The site on this diphosphoinositol-polyphosphate diphosphatase from Pseudomonadota poses a mixed chemical problem. Arginines, lysines and histidines lie among aromatic and methionine side chains, mostly on loops, so a binder must accommodate charged and greasy surfaces side by side.

Target sequence: MKAQMPERNPDWAEPIYQPQNLYRIHDKLFRSSQPIEENVRMLQELGIKTVLSLRAFHSNEALLKNSGIQLIQVKIYTWNIKDKQVVAALRALKAAESHGPVLLHCQHGADRTGLISAMYRILYQNWSREQALEELRKGGYGHHSMWKNIPKYLRTVDIEKIRALVEQP

Starting 67-residue minibinder: MSIKERLLAIAKSSDSREDLIKKLKSAKKEFSNEEVSNFFDDIIESVEDIDSKEDRYKMFKAIYKLQ

A model of the two together, with the target as the first chain:
Amino acid sequence: MKAQMPERNPDWAEPIYQPQNLYRIHDKLFRSSQPIEENVRMLQELGIKTVLSLRAFHSNEALLKNSGIQLIQVKIYTWNIKDKQVVAALRALKAAESHGPVLLHCQHGADRTGLISAMYRILYQNWSREQALEELRKGGYGHHSMWKNIPKYLRTVDIEKIRALVEQP
Amino acid sequence: MSIKERLLAIAKSSDSREDLIKKLKSAKKEFSNEEVSNFFDDIIESVEDIDSKEDRYKMFKAIYKLQ
Repeated sequence: MKAQMPERNPDWAEPIYQPQNLYRIHDKLFRSSQPIEENVRMLQELGIKTVLSLRAFHSNEALLKNSGIQLIQVKIYTWNIKDKQVVAALRALKAAESHGPVLLHCQHGADRTGLISAMYRILYQNWSREQALEELRKGGYGHHSMWKNIPKYLRTVDIEKIRALVEQP
Repeated sequence: MSIKERLLAIAKSSDSREDLIKKLKSAKKEFSNEEVSNFFDDIIESVEDIDSKEDRYKMFKAIYKLQ
């Protein structure tokens, strides 16, 4: 009998470019670490129209100058996850998707990016908390066990409250 | 000394935001583990954005409670 470990779950974000921790969640949504100048052409070729940064202290303005890519920032402190910023990030993602593909990132593409990706799965793709937590932890993105507040947020957040706030006109 | 105890000690001993960042970067170099290094990076990013010494200290206390 051949006992096998499962292949990577096909529902998890698809690997695109390892050096930048770049994955495709779906046709209009990508996730990564902080892009660098050498990545800008690749982002254009992937059709990225908007870069949404979750970084608290960094600007993509110089990086994306003359690229045709719109920049948005929703600051999140990895140590202090609040509903307000989660809602702001999710609303920004949905609005930007109507304009074309979006890149979501933080510094390493794992913790804050993983949090928002997990919430996106739950709210917009009807994943359970457990499915989203499994992708966060096992998807190969580099989520760090030292940020225990992130899985705790996902297990305890009032999903229906977040949904209502995100769906406000 | 645990990493979180080290962080709190650094916060207590620092004279300015710039000094705090220098000490955090120095402490980061002592660890080769990517997980620990990335943890320091996010803390440094927060320190760069938080103007108040009192608010930075609250952050370190909150991190201490995370285990």

All structures and changes in binding described here are computed, not measured in the laboratory. The binder meets the target mainly through helices 3 and 4. A script chooses the swaps and applies each set to the best design so far. Swapped residues always belong to the binder, and the partners they touch belong to the target.

The first design combines Glu45→Asp in helix 3 with Met59→Leu and Leu66→Glu in helix 4. Glu45 forms salt bridges with target Arg55 and Arg112, Met59 touches Trp79, and Leu66 touches Trp147 and Asn149. Predicted affinity sinks far below that of the starting design, and no reliable complex emerges. A shorter acid may miss the arginines, and a charge may suit Trp147 poorly, but these effects cannot be separated.

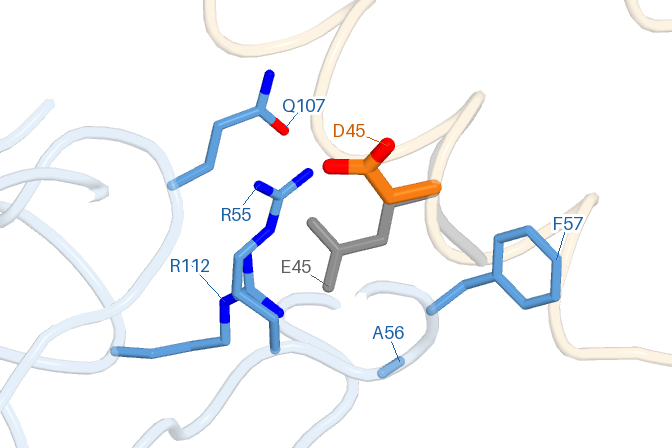
Glu45→Asp overlaid on the earlier pose, with the old side chain gray, the new one orange, and target residues including Arg55 and Arg112 blue. Each close-up shows one of several predicted models, with close polar atoms joined by dashes; the text goes by what most predictions agree on, which may be fewer bonds.

Next, Glu45→Asp accompanies Glu48→Pro, Met59→Val and Ala62→Phe. One turn beyond the arginine-bound Glu45, Glu48 rests on target Phe57, while Met59 and Ala62 meet Trp79. With these swaps, modelled binding goes down sharply. The binder's placement becomes uncertain, perhaps because proline distorts helix 3 close to the shortened acid.

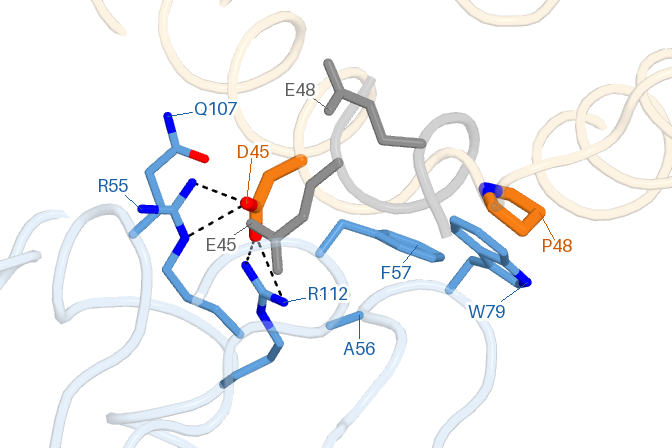
Glu45→Asp and Glu48→Pro, with target Arg55, Phe57 and Arg112.

Glu45→Met alone replaces a glutamate that, besides pairing with the arginines, lies against target Phe57 and hydrogen bonds to the Ala56 backbone. Relative to the starting design, it is predicted to bind far worse, with no dependable pose. Methionine has similar reach but no charge, which suggests that the carboxylate itself matters.

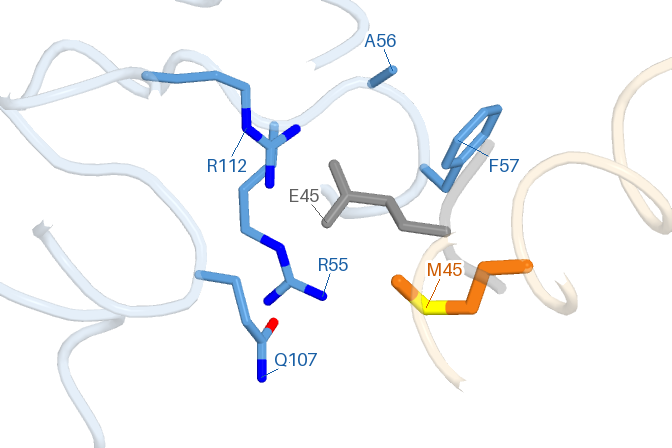
Glu45→Met, with target Arg55, Ala56 and Arg112.

Phe39→Tyr, Glu45→Lys and Ile63→Leu alter contacts with target Met146 and Trp147, the arginine pair, and Trp79, respectively. According to the model, they likely diminish binding greatly. New contacts cannot be assigned, but repulsion between lysine and the arginines is a plausible cause.

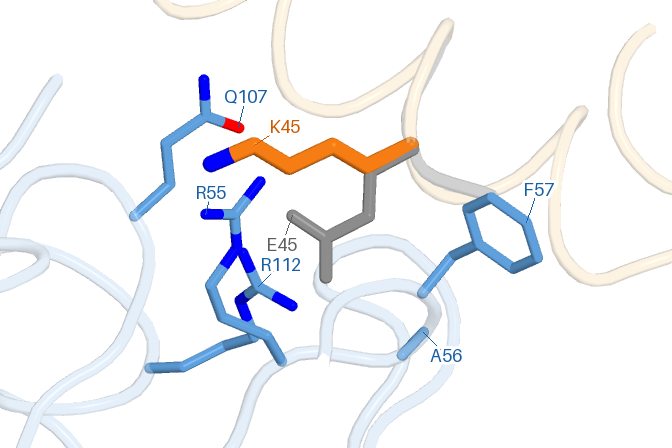
Glu45→Lys overlaid on the earlier pose, with target Arg55 and Arg112.

Ile50→Leu changes a residue in the loop after helix 3 that leans on target Tyr77. Predicted affinity rises above that of the starting design, and the swap is carried forward. Leu50 still meets Tyr77, and binder Ile63 gains contact with Trp147. Moving the side-chain branch away from the backbone may let the binder settle more comfortably against these rings.

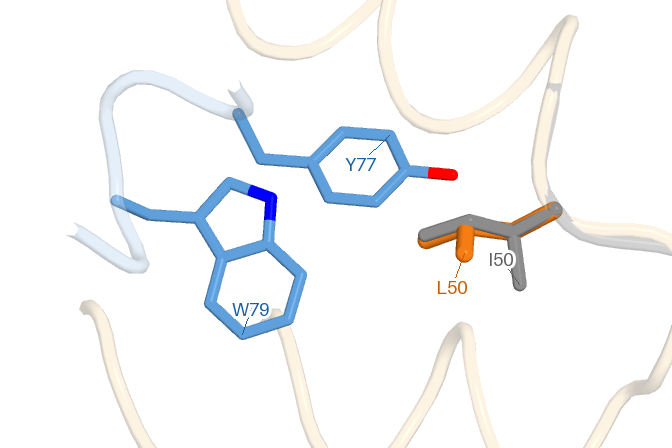
Ile50→Leu, with target Tyr77 and Trp79.

Phe39→Trp, Glu48→Met and Ile63→Val come together. Phe39 touches target Met146 and Trp147, Glu48 touches Phe57, and Ile63 touches Trp79 and Trp147. Computed binding goes up, making this the best design so far. Trp39 and Met48 keep the same partners and Val63 keeps only Trp79, while binder Ile3 and Ile43 ease away from Met146 and Trp147. The larger indole may cover its patch better, and methionine may suit Phe57 better than an acid does, but no swap can be credited individually.

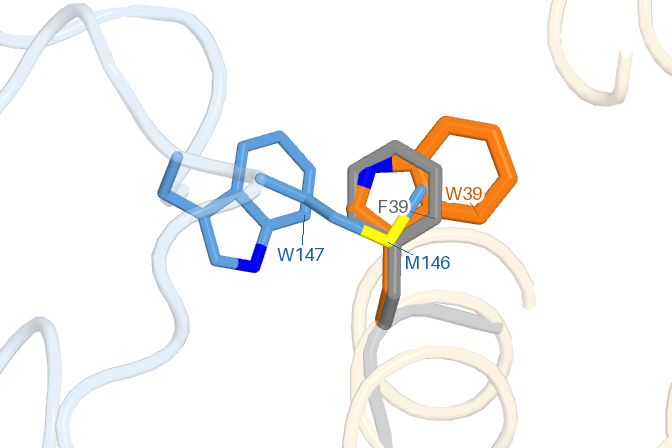
Phe39→Trp, with target Met146 and Trp147.

Another design carries Glu35→His, Asn38→Thr, Asp41→His and Leu66→Trp. In helix 3, Glu35 hydrogen bonds to target Ser145 and the Met146 backbone, Asn38 to His108 and His144, and Asp41 to His108. Leu66 now touches Trp79 as well as Trp147 and Asn149. Relative to the best design so far, predicted binding is far worse. No clear docking emerges, possibly because the polar network is disrupted or tryptophan crowds position 66.

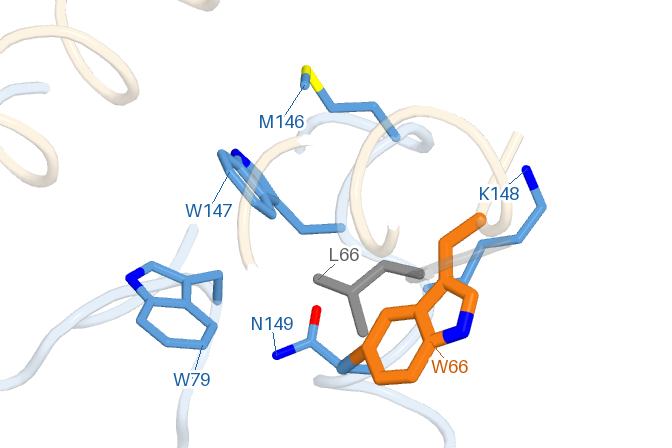
Leu66→Trp, with target Trp79, Trp147 and Asn149.

Asp49→Arg, Leu50→Gln and Val63→Ala follow. Asp49 forms a salt bridge with target Lys75 and a hydrogen bond with Tyr77, while Leu50 and Val63 cover Tyr77 and Trp79. The model indicates greatly diminished binding and cannot place the binder reliably. Arginine would face a like charge, and the other swaps probably thin the hydrophobic packing.

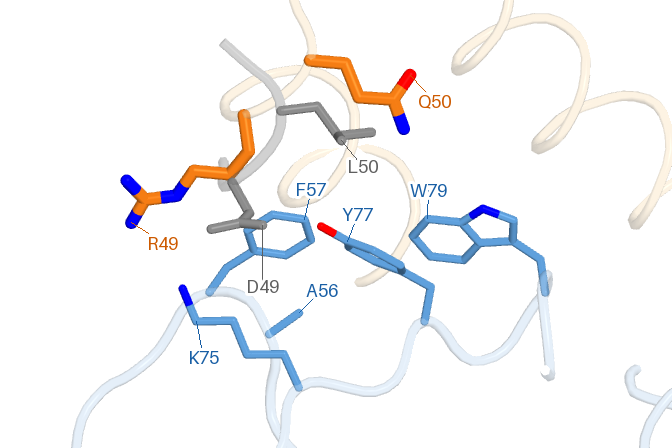
Asp49→Arg and Leu50→Gln, with target Lys75 and Tyr77.

Glu35→Tyr, Asp42→Ala, Glu45→Asp and Leu66→Asn are applied jointly. Asp42 hydrogen bonds to target Thr78 and shares Arg112 with Glu45, while Glu35 holds Ser145 and Leu66 meets the tryptophans. Expected affinity falls far below that of the best design so far, leaving the pose unresolved. Removing one acidic partner of Arg112 while shortening the other may contribute.

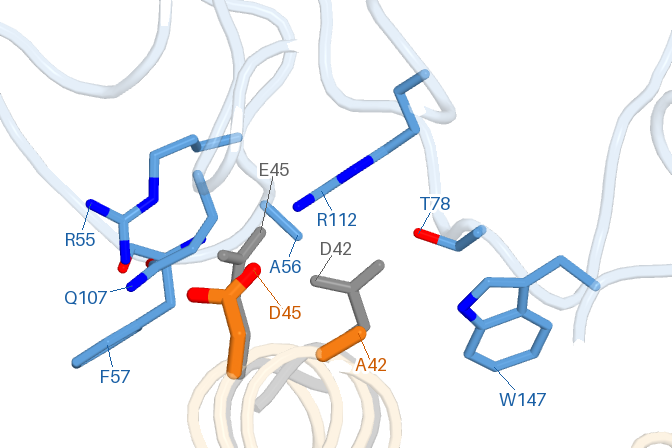
Glu45→Asp and Asp42→Ala overlaid on the earlier pose, with target Arg55, Thr78 and Arg112.

Glu35→Arg, Asp42→Glu and Asp49→Glu change the acids facing target Ser145, Arg112 and Lys75, respectively. With these swaps, modelled binding drops steeply, and no trustworthy interface remains. The longer acids keep their charge but may lose their fit, although the charge reversal at position 35 could also account for the result.

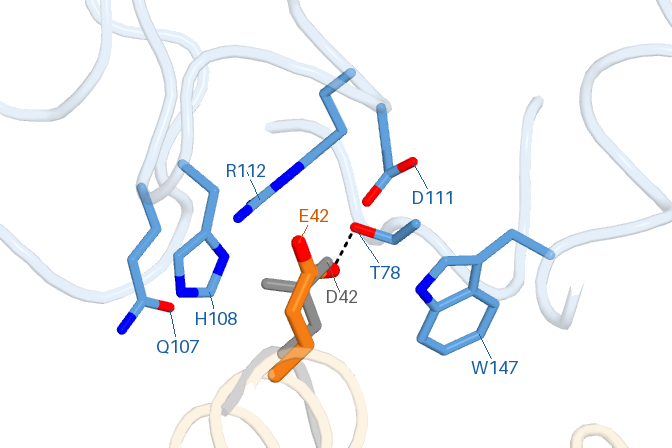
Asp42→Glu, with target Thr78, Asp111 and Arg112.

Asp42→Tyr and Asp49→Glu, at the salt bridges to target Arg112 and Lys75, are combined with Ala62→Val and Val63→Phe, both facing Trp79. Against the best design so far, this one is predicted to bind much worse. Its contacts are uncertain, but tyrosine cannot replace the charge at position 42, and its ring may not fit beside Thr78.

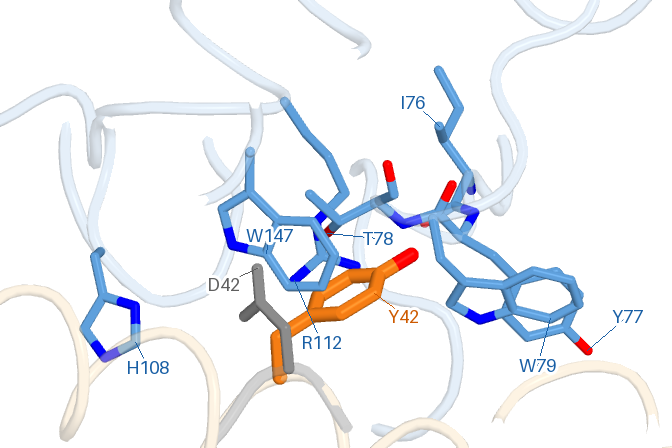
Asp42→Tyr overlaid on the earlier pose, with target Thr78, Arg112 and Trp147.

Leu66→Ser alone changes the helix 4 residue lying against target Trp79, Trp147 and Asn149. According to the model, it likely diminishes binding. Ser66 retains only Asn149, although binder Ile3 regains Met146. A small hydroxyl side chain probably leaves uncovered the tryptophan surfaces that leucine shields from water.

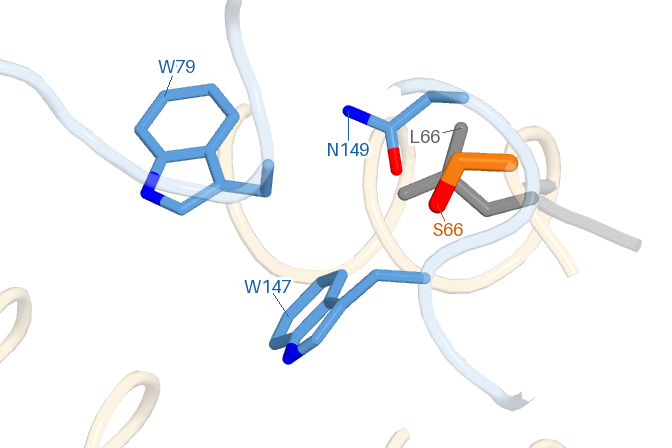
Leu66→Ser, with target Trp79, Trp147 and Asn149.

Val36→Leu, Glu45→Lys and Leu66→Lys replace residues touching target Met146, the arginine pair and the tryptophans, respectively. Predicted affinity sinks far below that of the best design so far, without a credible complex. Lysine at position 45 again probably repels the arginines, obscuring any effect of the other swaps.

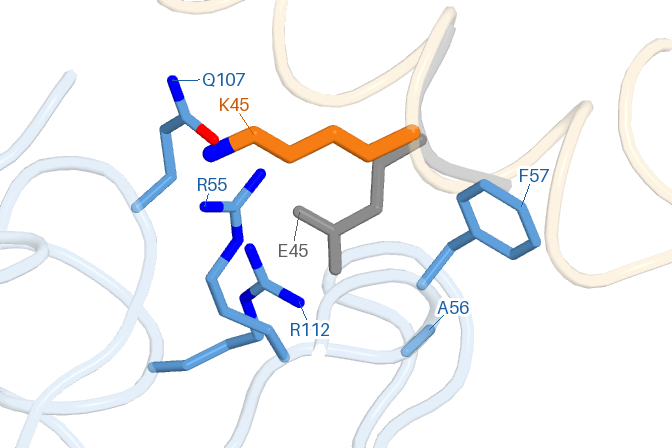
Glu45→Lys overlaid on the earlier pose, with target Arg55, Phe57 and Arg112.

Ile43→Glu, Ser46→Pro and Val63→Glu are tried together. Ile43 only grazes target Trp147, Ser46 touches Tyr77 and hydrogen bonds to Trp79, and Val63 also meets Trp79. Computed binding goes down sharply, and the binder finds no definite position. Proline removes the hydroxyl and may kink helix 3, while the new acids would occupy hydrophobic surroundings.

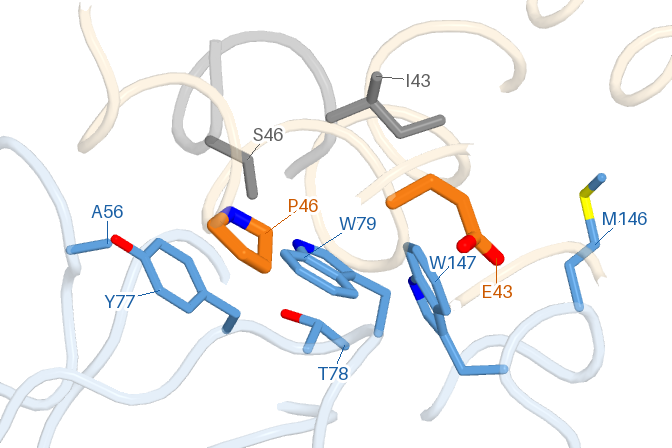
Ser46→Pro and Ile43→Glu overlaid on the earlier pose, with target Tyr77, Trp79 and Trp147.

The next design carries Trp39→Tyr, Asp41→Glu, Ser46→Leu and Leu66→His. Trp39 and Leu66 both touch target Trp147, while Asp41 and Ser46 hydrogen bond to His108 and Trp79. Relative to the best design so far, predicted binding is far weaker, with no settled pose. Leucine cannot make serine's hydrogen bond, and the more polar rings may cover Trp147 less well.

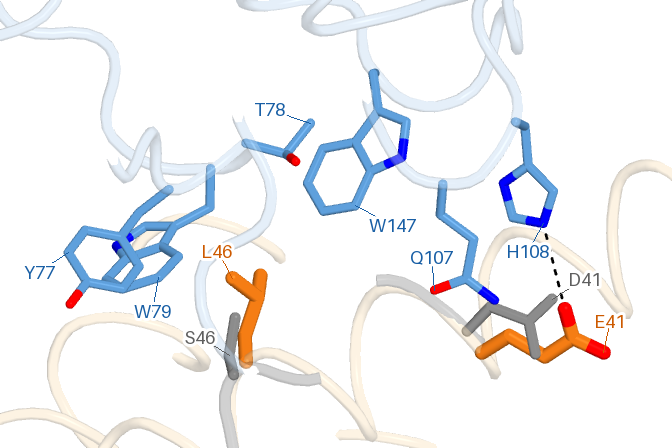
Ser46→Leu and Asp41→Glu, with target Tyr77, Trp79 and His108.

Glu35→Asp, Asp49→Glu, Leu50→Phe and Val63→Ile alter residues facing the target's His144 to Met146 loop, Lys75, Tyr77 and Trp79, respectively. The model points to greatly diminished binding. Asp35 keeps His144 and Ser145 but loses Met146 and the backbone hydrogen bonds. Glu49 merely touches Tyr77, without the Lys75 salt bridge, and Phe50 shifts to Trp79, where Ile63 remains. Preserving chemical class appears insufficient when length and shape change.

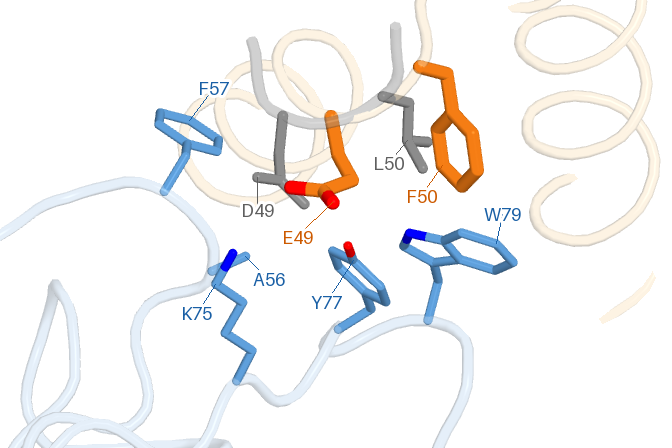
Asp49→Glu and Leu50→Phe, with target Lys75, Tyr77 and Trp79.

Asn38→Ala, Asp41→Leu, Ser46→Ala and Met59→Leu come next. Asn38 and Asp41 hydrogen bond to the target histidines, and Ser46 to Trp79, which Met59 also touches. Expected affinity falls far below that of the best design so far. No reliable arrangement is found, plausibly because nonpolar side chains cannot sustain those hydrogen bonds.

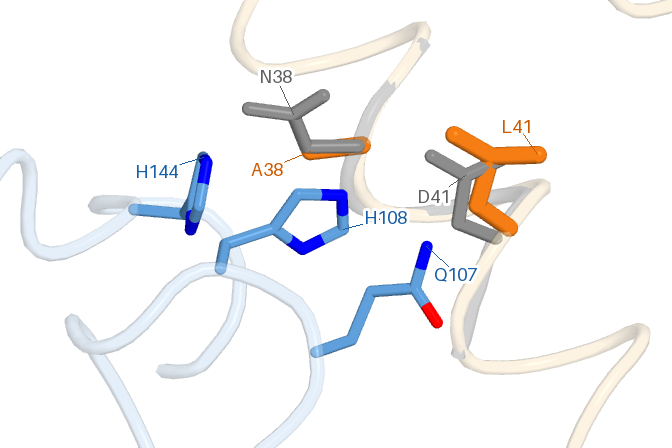
Asn38→Ala and Asp41→Leu overlaid on the earlier pose, with target His108 and His144.

Asn38→Asp and Asp41→Phe, beside target His108, join Asp42→Arg at the Arg112 salt bridge and Leu50→Phe at Tyr77. With these swaps, modelled binding drops steeply and the interface is undefined. An arginine facing Arg112 is a likely liability, as is the loss of the Asp41 hydrogen bond.

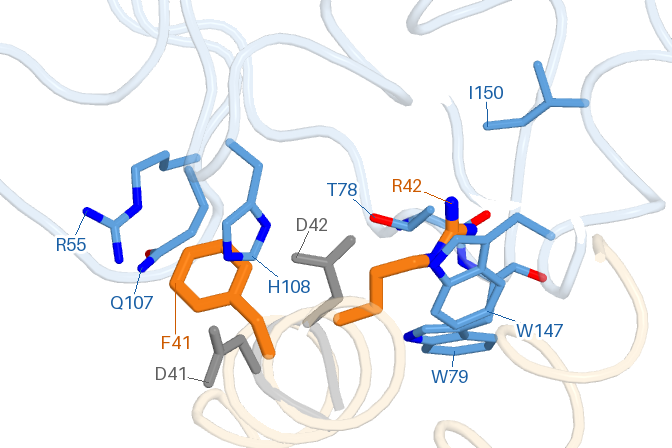
Asp42→Arg and Asp41→Phe overlaid on the earlier pose, with target Thr78, His108 and Trp147.

Lys4→Phe, Phe31→Tyr, Asn38→Glu and Ala62→Lys form another design. Lys4 in helix 1 and Phe31 in a loop have no consistent partners, Asn38 hydrogen bonds to target His108 and His144, and Ala62 touches Trp79. Relative to the best design so far, it is predicted to bind better, and the swaps are kept.

Phe4 reaches target Met146, while Tyr31 still lacks a steady partner. Glu38 touches both histidines but hydrogen bonds only to His144. Lys62 lies along Trp79 and hydrogen bonds to Asn80, despite the nearby positive charge of target Lys82. Binder Ile43 regains Trp147, and Ser46 now nestles against Trp79 as Leu66 leaves it. Added contact at Met146 and Asn80 may explain the gain, though no swap is tested alone.

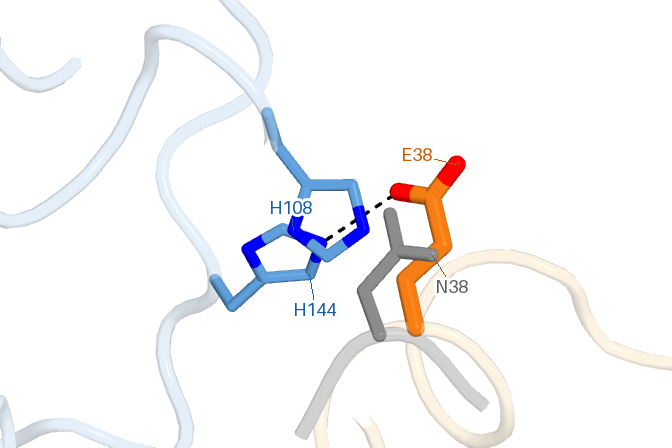
Asn38→Glu, with target His108 and His144.

This design is the best overall, carrying Lys4→Phe, Phe31→Tyr, Asn38→Glu, Phe39→Trp, Glu48→Met, Ile50→Leu, Ala62→Lys and Ile63→Val. It is predicted to bind far better than the starting design, through a confidently modelled interface.

Final sequence: MSIFERLLAIAKSSDSREDLIKKLKSAKKEYSNEEVSEWFDDIIESVMDLDSKEDRYKMFKKVYKLQ

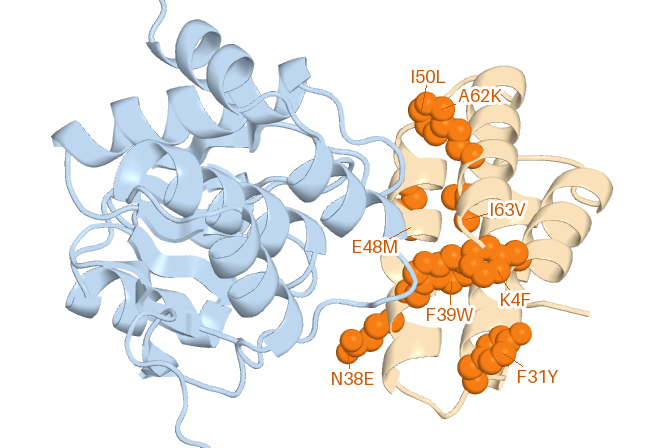
The final complex, with the target pale blue, the binder pale orange, and side chains that differ from the start as orange spheres.

The predictions favor a binder that presents a row of acids along helix 3: Glu45 to target Arg55 and Arg112, Asp42 to Arg112 and Thr78, Asp49 to Lys75 and Tyr77, Asp41 to His108, and Glu35 to the loop around Ser145. Binder Ser46 adds a small hydrogen-bonding partner for Trp79. The evidence is most direct for Glu45, since the others change only in combination.

Around this row, the predictions favor hydrophobic cover for the target's rings and methionine. Single swaps support binder Leu50 against Tyr77 and Leu66 against Trp147. Grouped swaps support Trp39 and Phe4 near Met146, Met48 at Phe57, and Val63 and Lys62 at Trp79, along with Glu38 at the histidines. The changes to avoid, on the same computed evidence, are neutralizing, reversing or resizing the acids in that row, placing proline in helix 3, and putting a polar side chain at position 66.